Client: My target is a bacterial BrnT family toxin: MVYTKNKSFSFEWDNLKSEKNLKKHGVSFELAMTVFDDPWAWITTDEKHSTVTEVREWIVGLSDNGVLVVVFTKRLHGKVYRIISARAASRRERRIYEDFKKLSF

The starting design is an antibody Fv: VH: QVQLVQSGAEVKKPGASVKVSCKASGYTFTSYLIHWVRQAPGQGLEWMGYIAPAKGVAKYNEKFRGKATMTSDTSASTAYMELSSLRSDDTAVYYCARSDWPSLYFDYWGQGTTVTVSS VL: DIVMTQSPSTLSASVGDRVTITCKASQDIEKYLAWYQQKPGKAPKLLISDASTLQSGVPSRFSGSGSGTEFTLTISSLQPDDFATYFCQQLEDYPLTFGQGTKLEIK

In silico complex, binder last:
Amino acid sequence: MVYTKNKSFSFEWDNLKSEKNLKKHGVSFELAMTVFDDPWAWITTDEKHSTVTEVREWIVGLSDNGVLVVVFTKRLHGKVYRIISARAASRRERRIYEDFKKLSF
Amino acid sequence: QVQLVQSGAEVKKPGASVKVSCKASGYTFTSYLIHWVRQAPGQGLEWMGYIAPAKGVAKYNEKFRGKATMTSDTSASTAYMELSSLRSDDTAVYYCARSDWPSLYFDYWGQGTTVTVSS
Amino acid sequence: DIVMTQSPSTLSASVGDRVTITCKASQDIEKYLAWYQQKPGKAPKLLISDASTLQSGVPSRFSGSGSGTEFTLTISSLQPDDFATYFCQQLEDYPLTFGQGTKLEIK
């Protein structure tokens, strides 16, 4: 599934994985993509789950419904973001995110 | 290969300032935090704070607020820590260390910079 | 601040021994604890994250366990390379804090 929301890139995901993620974590990939609109979101490399041919990244940020952790990879030279998984941030992760956001003021 | 290389040892008099550098290579500098940790002679490790190069913001252990100033230069992939108004009890080895977030554990460390403050 | 207390402060052991180092947190830190090894004149090296996750390249004789307030680092069969000082660190809340260290010496 490909979704574009007024960005220089679009989103894609496997529909079966999206349904599985919603059942497992209570987070739709439609909700997950809204994290990329958060100017205070933090992106880092997922070194444990990256390969030479597929670099996985985390984004931690505020979605339309709470702080999420979203795992994604970039395709087509950064023109497409493939969502791999998404979940609610833990209590600790939310605290770290809010602390980081506070530093930006 | 990830590497953090720190500037060389410093000998300073009380009241002076020192700026320690930490040059990063082998990874995307803006994707990670750089922490500063001090170790006084024969003592344990003490977290001083971090710089977040992506946003240019620092977080301090309140014990070191006003003593330490943490900055970065993204174009040089280098983090800096400046210590002001040095006292003899600032004598220590100062380490930089990388962490991802939100995990925060320090997976790669610089070799350390010895700062000696003596009258 | 969360205080991390290690025991023992010094441990004497022989090659081949099984050794255990304990780290106690002053409050619940869930699993957010790391273990580091430091040799004289060298920077610390990360051994274990999230209380029990062994870092890449660290020998399997190292293991970590615990949650909440009490944590252990175990070396199942001590090797000559393992004589060092070991630090725990809590990562639950700021300021990040280390234990005082445990020096592991050859008997």

How does it sit?

Consultant: All structures and binding effects here are predictions, and none of these binders has been made or tested. I mark heavy chain residues HC and light chain residues LC, numbering sequentially along each chain. Unmarked residues are the target's.

The HC loops cover a hydrophobic patch that includes W42, W58 and V60 on strands and I96, F100 and L103 on a helical stretch. Around it, HC R98 pairs with E47 and HC K59 with D99, while the LC meets R92, R95 and D99. Each design is compared with the parent, meaning the best so far.

Client: Take Y to F at HC position 50, where the CDR-H2 tyrosine rests against L103. Is that predicted to make the binder stickier?

Consultant: No, much less sticky. No reliable pose emerges, and the parent stays. The swap removes only a hydroxyl, so that group may matter, though the contact with L103 doesn't explain why.

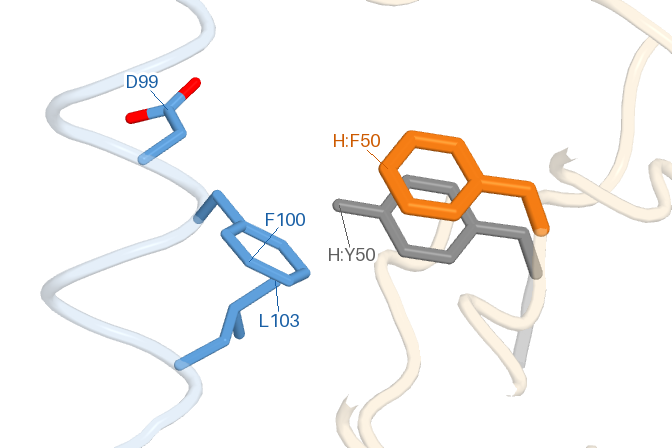
Y to F at HC position 50, with the old side chain gray, the new one orange, and target residues D99, F100 and L103 blue. Each close-up shows one of several predicted models, with close polar atoms joined by dashes; the text goes by what most predictions agree on, which may be fewer bonds.

Client: LC D93 in CDR-L3 lies against R95 and forms a salt bridge with it. Is modelled binding impaired by D to E at position 93?

Consultant: Yes, severely, and the binder can't be placed with confidence. The charge is unchanged, so perhaps the longer acid fits this spot poorly.

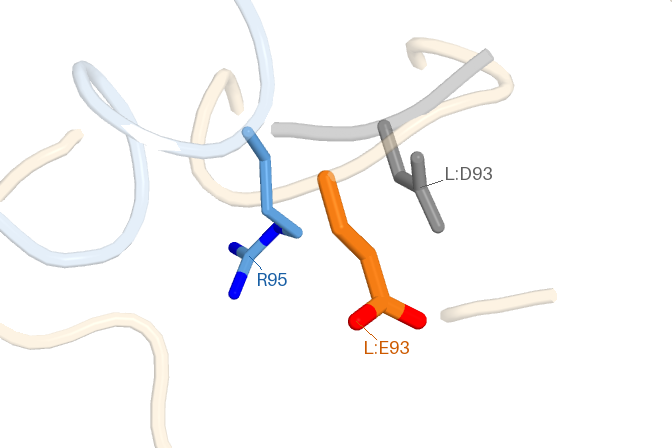
D to E at LC position 93, beside R95.

Client: Next, K to E at HC position 55 with L to D at LC position 91. The lysine touches F100 and hydrogen-bonds to the P39 backbone, while the leucine's backbone bonds to R92. Good idea or bad idea?

Consultant: Bad idea; predicted binding drops sharply, with no dependable pose. Either new acid could be costly to bury, but I can't separate their effects.

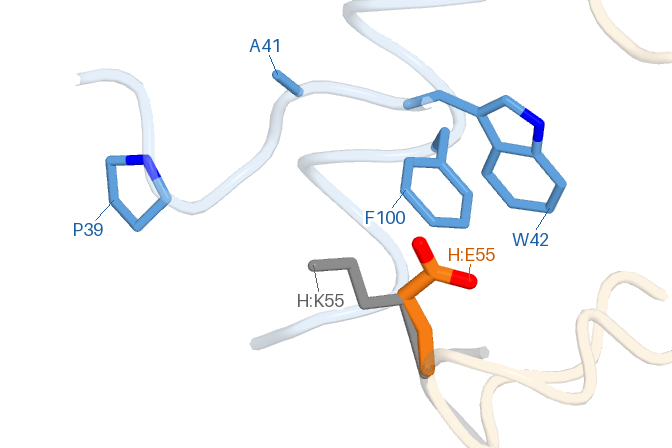
K to E at HC position 55, overlaid on the parent's pose near P39, A41, W42 and F100.

Client: HC A52 in CDR-H2 sits against W42. Should I expect A to D at position 52 to make it stickier?

Consultant: No, expect it to be far less sticky. There is no trustworthy structure to inspect, but a carboxylate pressed against tryptophan would probably shed water without gaining a partner.

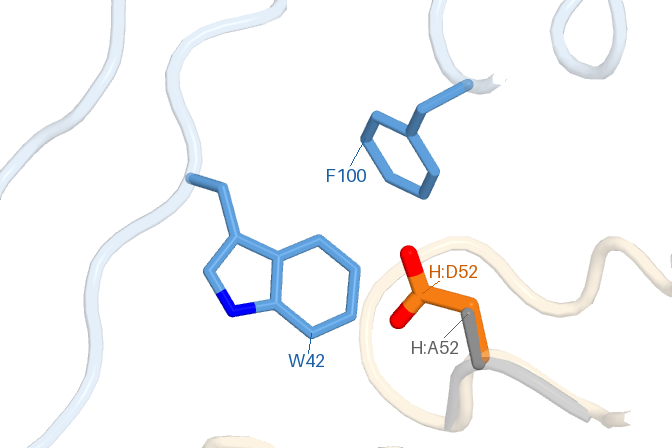
A to D at HC position 52, overlaid on the parent's pose beside W42 and F100.

Client: HC V57 touches F100 and L103, and the backbone of HC S103 bonds to R92. Is predicted binding impaired by V to L at HC position 57 plus S to L at HC position 103?

Consultant: Yes, heavily, and the pose becomes uncertain. Both swaps add bulk, so crowding at either site is plausible.

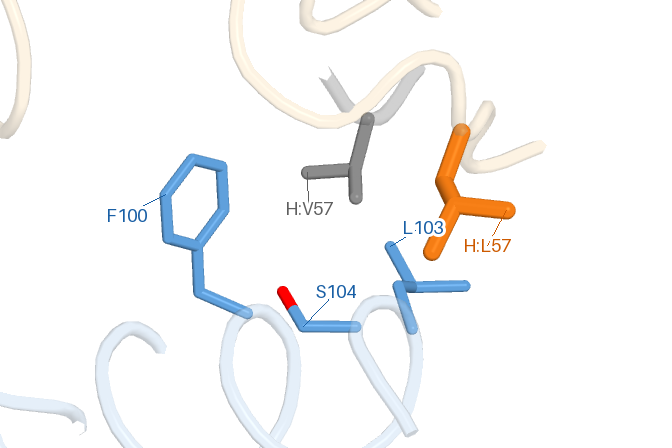
V to L at HC position 57, with F100, L103 and S104.

Client: How about Y to S at HC position 105 with Y to L at LC position 94? The first tyrosine only grazes K48, and the second leans on D99. Good idea or bad?

Consultant: Bad idea; computed binding falls steeply, leaving no convincing pose. Either ring might support the interface or its own loop. The starting design is still the parent.

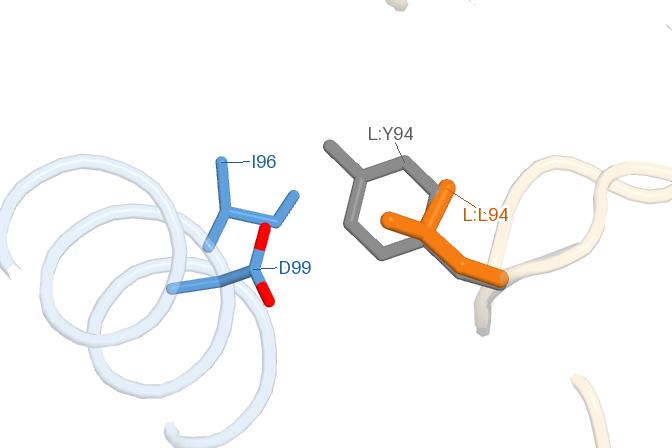
Y to L at LC position 94, overlaid on the parent's pose near I96 and D99.

Client: HC W101 in CDR-H3 contacts W42, V60, I96, Y97 and F100. Does W to L at position 101 make the modelled binder stickier?

Consultant: Yes, it's predicted to be much stickier, and this becomes the parent. Leucine keeps W42, I96 and F100. HC A52 now reaches F100, while HC V57 lets go of it and HC P102 loses E93 and I96. Tryptophan may have been too bulky for the loops to settle well, despite touching more of the target.

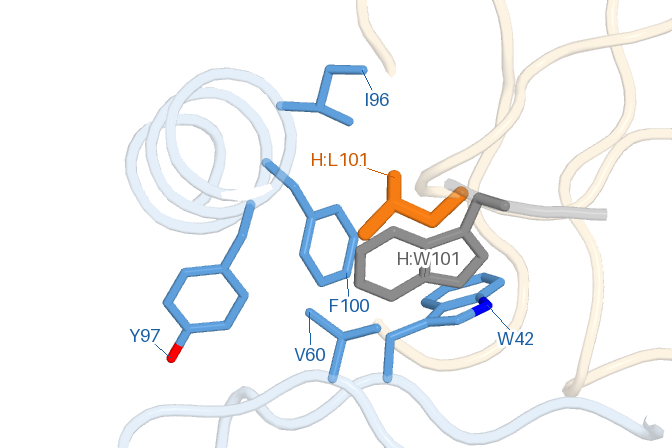
W to L at HC position 101, among W42, V60, I96, Y97 and F100.

Client: Now HC V57 touches L103, and LC D93 pairs with R95. Is predicted binding impaired by V to I at HC position 57 with D to Y at LC position 93?

Consultant: Yes, impaired, so the parent stays. Isoleucine reaches both F100 and L103, and LC E30 gains a salt bridge to R91, but the tyrosine finds no steady partner. The cost could come from the lost R95 pairing or the larger HC side chain.

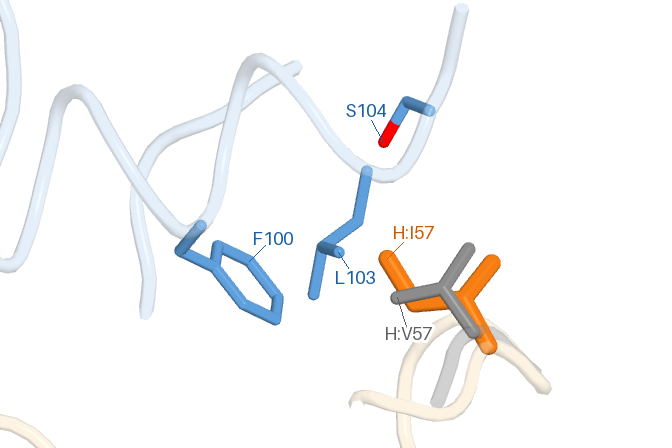
V to I at HC position 57, with F100, L103 and S104.

Client: And S to L at HC position 103 alone, where serine's backbone bonds to R92: good idea or bad?

Consultant: Bad idea; expected binding drops a long way. Leucine keeps that bond and adds packing against R92, R95 and I96, and LC E92 pairs with R91. Elsewhere, though, HC S31 and HC Y32 lose hydrogen bonds to T44 and T45, and HC A52 leaves W42. The extra bulk seems to lever the binder away from the strands.

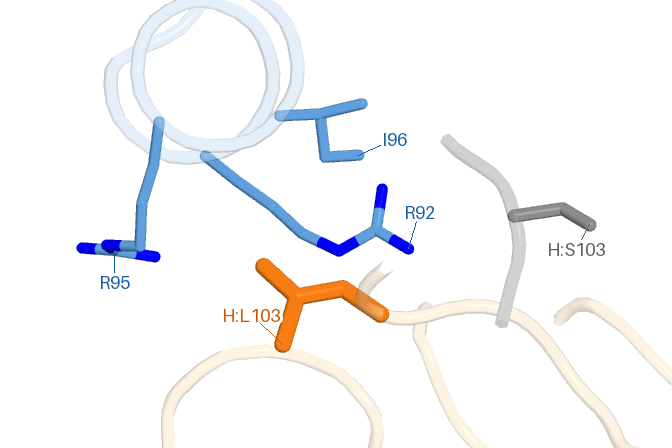
S to L at HC position 103 near R92, R95 and I96, with the parent overlaid on the new pose.

Client: Consider P to F at HC position 102 with E to D at LC position 92. The proline touches W58 and bonds to R92 through its backbone. The glutamate holds R95 by a salt bridge and a backbone hydrogen bond. Stickier in the prediction?

Consultant: Yes, stickier, and both swaps carry forward. Phenylalanine keeps the R92 bond and trades W58 for W42, V60, E93, I96 and Y97, while aspartate holds R95 as before. HC D100 gains a hydrogen bond to W42, although HC Y32 loses its bond to T45, HC S103 its bond to R92, and HC L104 its contact with I96. Better filling of the hydrophobic patch is plausible, but this design alone can't assign the credit.

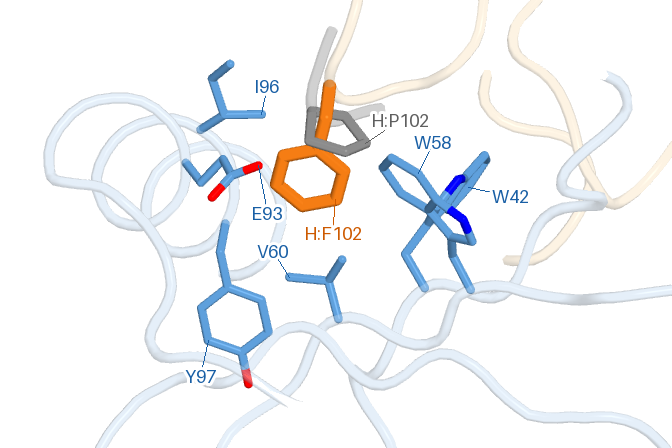
P to F at HC position 102, among W42, W58, V60, E93, I96 and Y97.

Client: Is modelled binding impaired by going back, D to E at LC position 92, where the aspartate holds R95?

Consultant: No, it's preserved, and the parent keeps aspartate. Glutamate makes the same R95 contacts and adds a salt bridge to R92. Since either acid serves, the previous gain probably came from HC position 102.

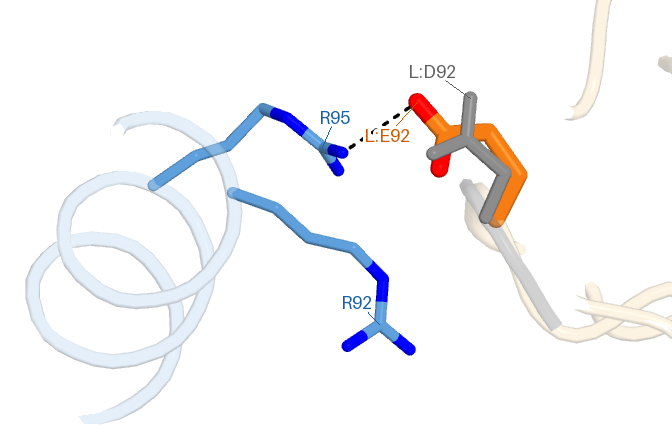
D to E at LC position 92, beside R92 and R95.

Client: Y to K at LC position 94, where the ring rests on D99: good idea or bad?

Consultant: Bad idea; predicted affinity falls greatly. Lysine does form a salt bridge with D99, but HC Y50 loses contact with L103. The ring may provide a shape that supports this edge, which a flexible charged chain can't replace.

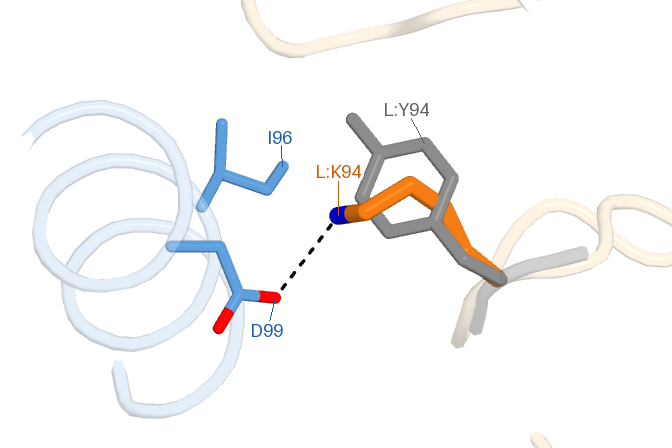
Y to K at LC position 94, with I96 and D99.

Client: HC S103 now just brushes R92, and the LC L91 backbone bonds to it. Is S to I at HC position 103 with L to M at LC position 91 expected to be stickier?

Consultant: No, less sticky, so neither swap is kept. Isoleucine makes no lasting contact, methionine retains the backbone bond, and LC D93 gains packing against R95. E47 loses its salt bridge to HC R98, along with its unfavorable closeness to HC D107. That suggests CDR-H3 shifts, though either swap could be responsible.

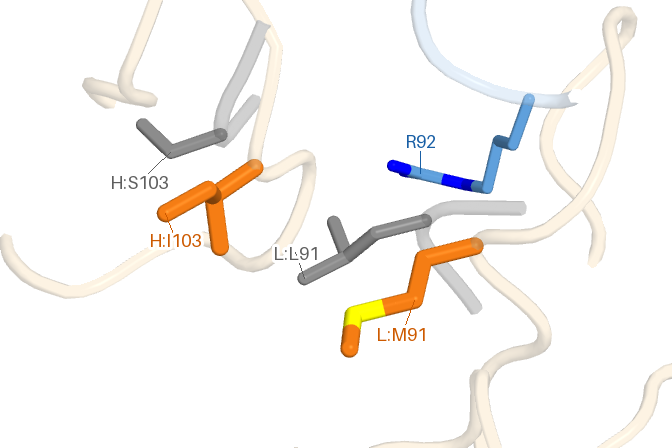
L to M at LC position 91 and S to I at HC position 103, around R92.

Client: HC Y32 in CDR-H1 hydrogen-bonds to E47, and HC F102 lies among W42, V60, E93, I96 and Y97. Is computed binding impaired by Y to F at HC position 32 with F to L at HC position 102?

Consultant: Not at all; it's predicted to be enhanced, making this the parent. HC F32 rests against E47 without the hydrogen bond. Leucine gives up W42 and Y97, picks up W58, and keeps the other contacts, including the backbone bond to R92.

Nearby, HC A54 meets W42, HC D100 trades its W42 bond for packing against W58, HC S103 bonds to R92 again, and HC K55 leaves W40. Slightly smaller side chains may let the loops seat better, but the gain belongs to the pair.

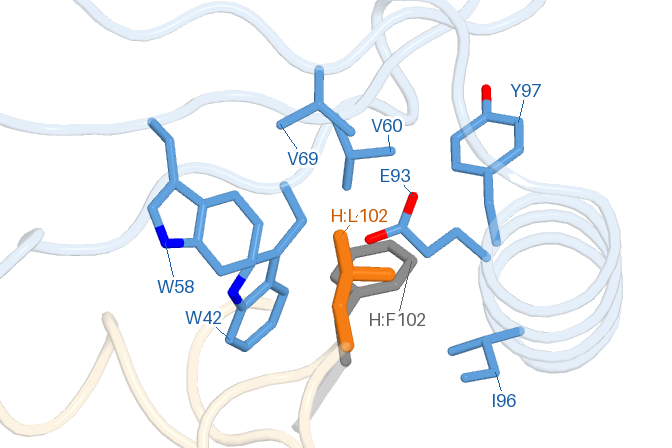
F to L at HC position 102, among W42, W58, V60, V69, E93, I96 and Y97.

Client: LC Y32 in CDR-L1 lies against R92. Y to E at position 32: good idea or bad?

Consultant: Bad idea; modelled binding drops sharply, and no clear pose remains. An acid beside arginine sounds attractive, but R92 may need the broad face of a ring to lie on.

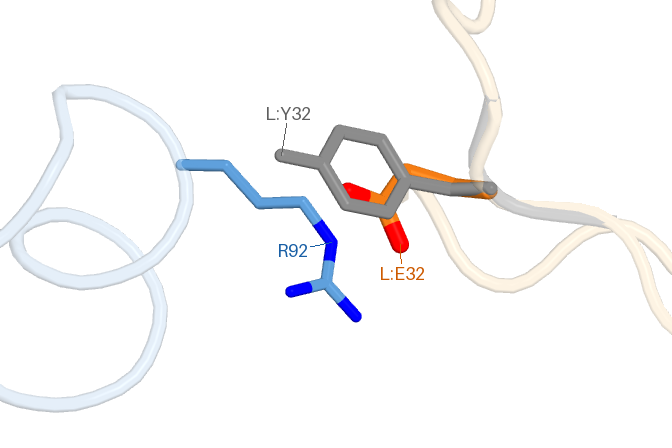
Y to E at LC position 32, overlaid on the parent's pose beside R92.

Client: Does L to I at LC position 91, whose backbone bonds to R92, make the predicted binder stickier?

Consultant: No, about equally sticky, so the parent stays. The bond persists, LC D92 gains a salt bridge to R92, and LC D93 settles against R95. A contact made through the backbone probably tolerates a similar hydrophobic side chain.

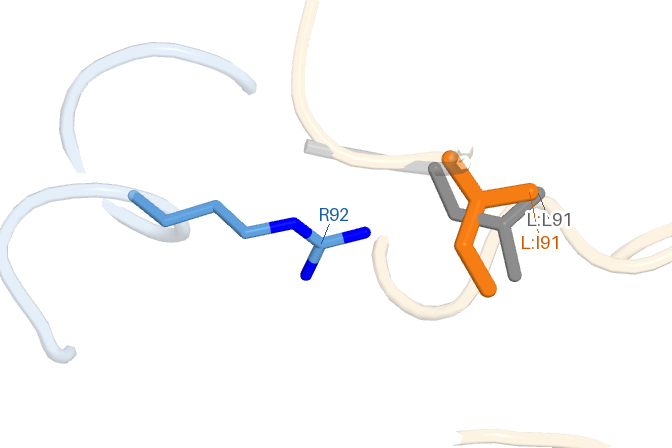
L to I at LC position 91, beside R92.

Client: LC D93 has its salt bridge to R95. Is expected binding impaired by D to Y at position 93 alone?

Consultant: No, it's preserved, and the parent is unchanged. Tyrosine lies against R95, and LC D92 picks up a salt bridge to R92, which may compensate. So this position needn't be charged. That casts suspicion on HC I57 in the earlier pairing, although the parent was different then.

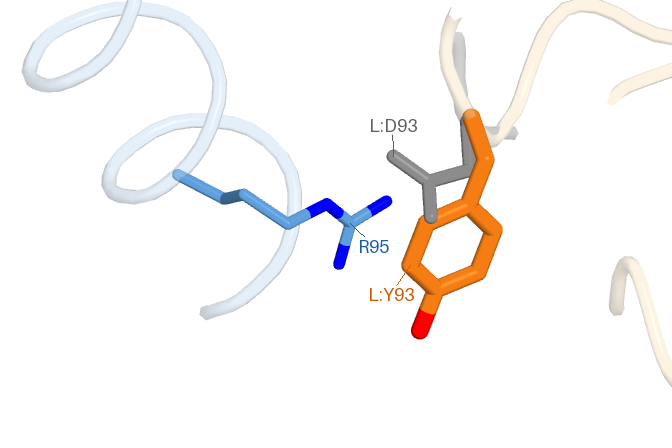
D to Y at LC position 93, beside R95.

Client: Which design comes out best overall?

Consultant: It carries Y to F at HC position 32, W to L at HC position 101, P to L at HC position 102 and E to D at LC position 92. It is predicted to bind far better than the start, with a confidently modelled interface: VH: QVQLVQSGAEVKKPGASVKVSCKASGYTFTSFLIHWVRQAPGQGLEWMGYIAPAKGVAKYNEKFRGKATMTSDTSASTAYMELSSLRSDDTAVYYCARSDLLSLYFDYWGQGTTVTVSS VL: DIVMTQSPSTLSASVGDRVTITCKASQDIEKYLAWYQQKPGKAPKLLISDASTLQSGVPSRFSGSGSGTEFTLTISSLQPDDFATYFCQQLDDYPLTFGQGTKLEIK

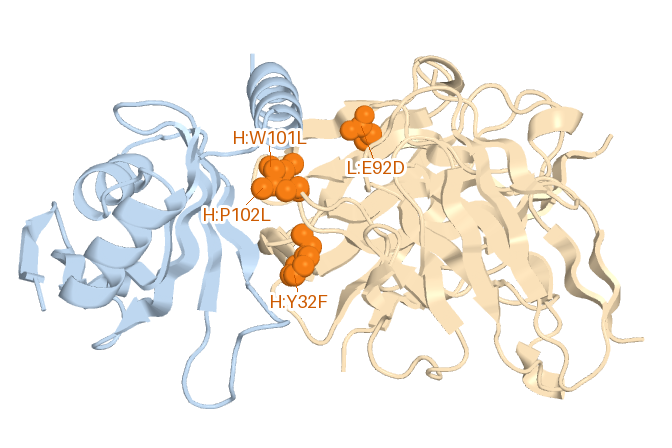
The whole final complex, with the target pale blue, the binder pale orange, and side chains that differ from the start as orange spheres.

Client: So what does this target want from a binder?

Consultant: The predictions favor medium-sized hydrophobic side chains at HC positions 101 and 102, where two leucines cover W42, W58, V60, I96 and F100. They favor keeping HC A52 and HC S103 small, and retaining tyrosines at HC position 50 and LC positions 32 and 94, against L103, R92 and D99 respectively. Phenylalanine suits HC position 32, though it is never judged alone.

Beside R92 and R95 there is some freedom. LC position 91 takes leucine or isoleucine, LC position 92 takes either acid, and LC position 93 takes aspartate or tyrosine, though glutamate there fares poorly in the starting design.

The predictions argue against tryptophan at HC position 101, bulk at HC position 103, an acid against W42, and trading the contacting LC tyrosines for complementary charges. Enlarging HC V57 is also suspect, but only on the evidence of paired swaps.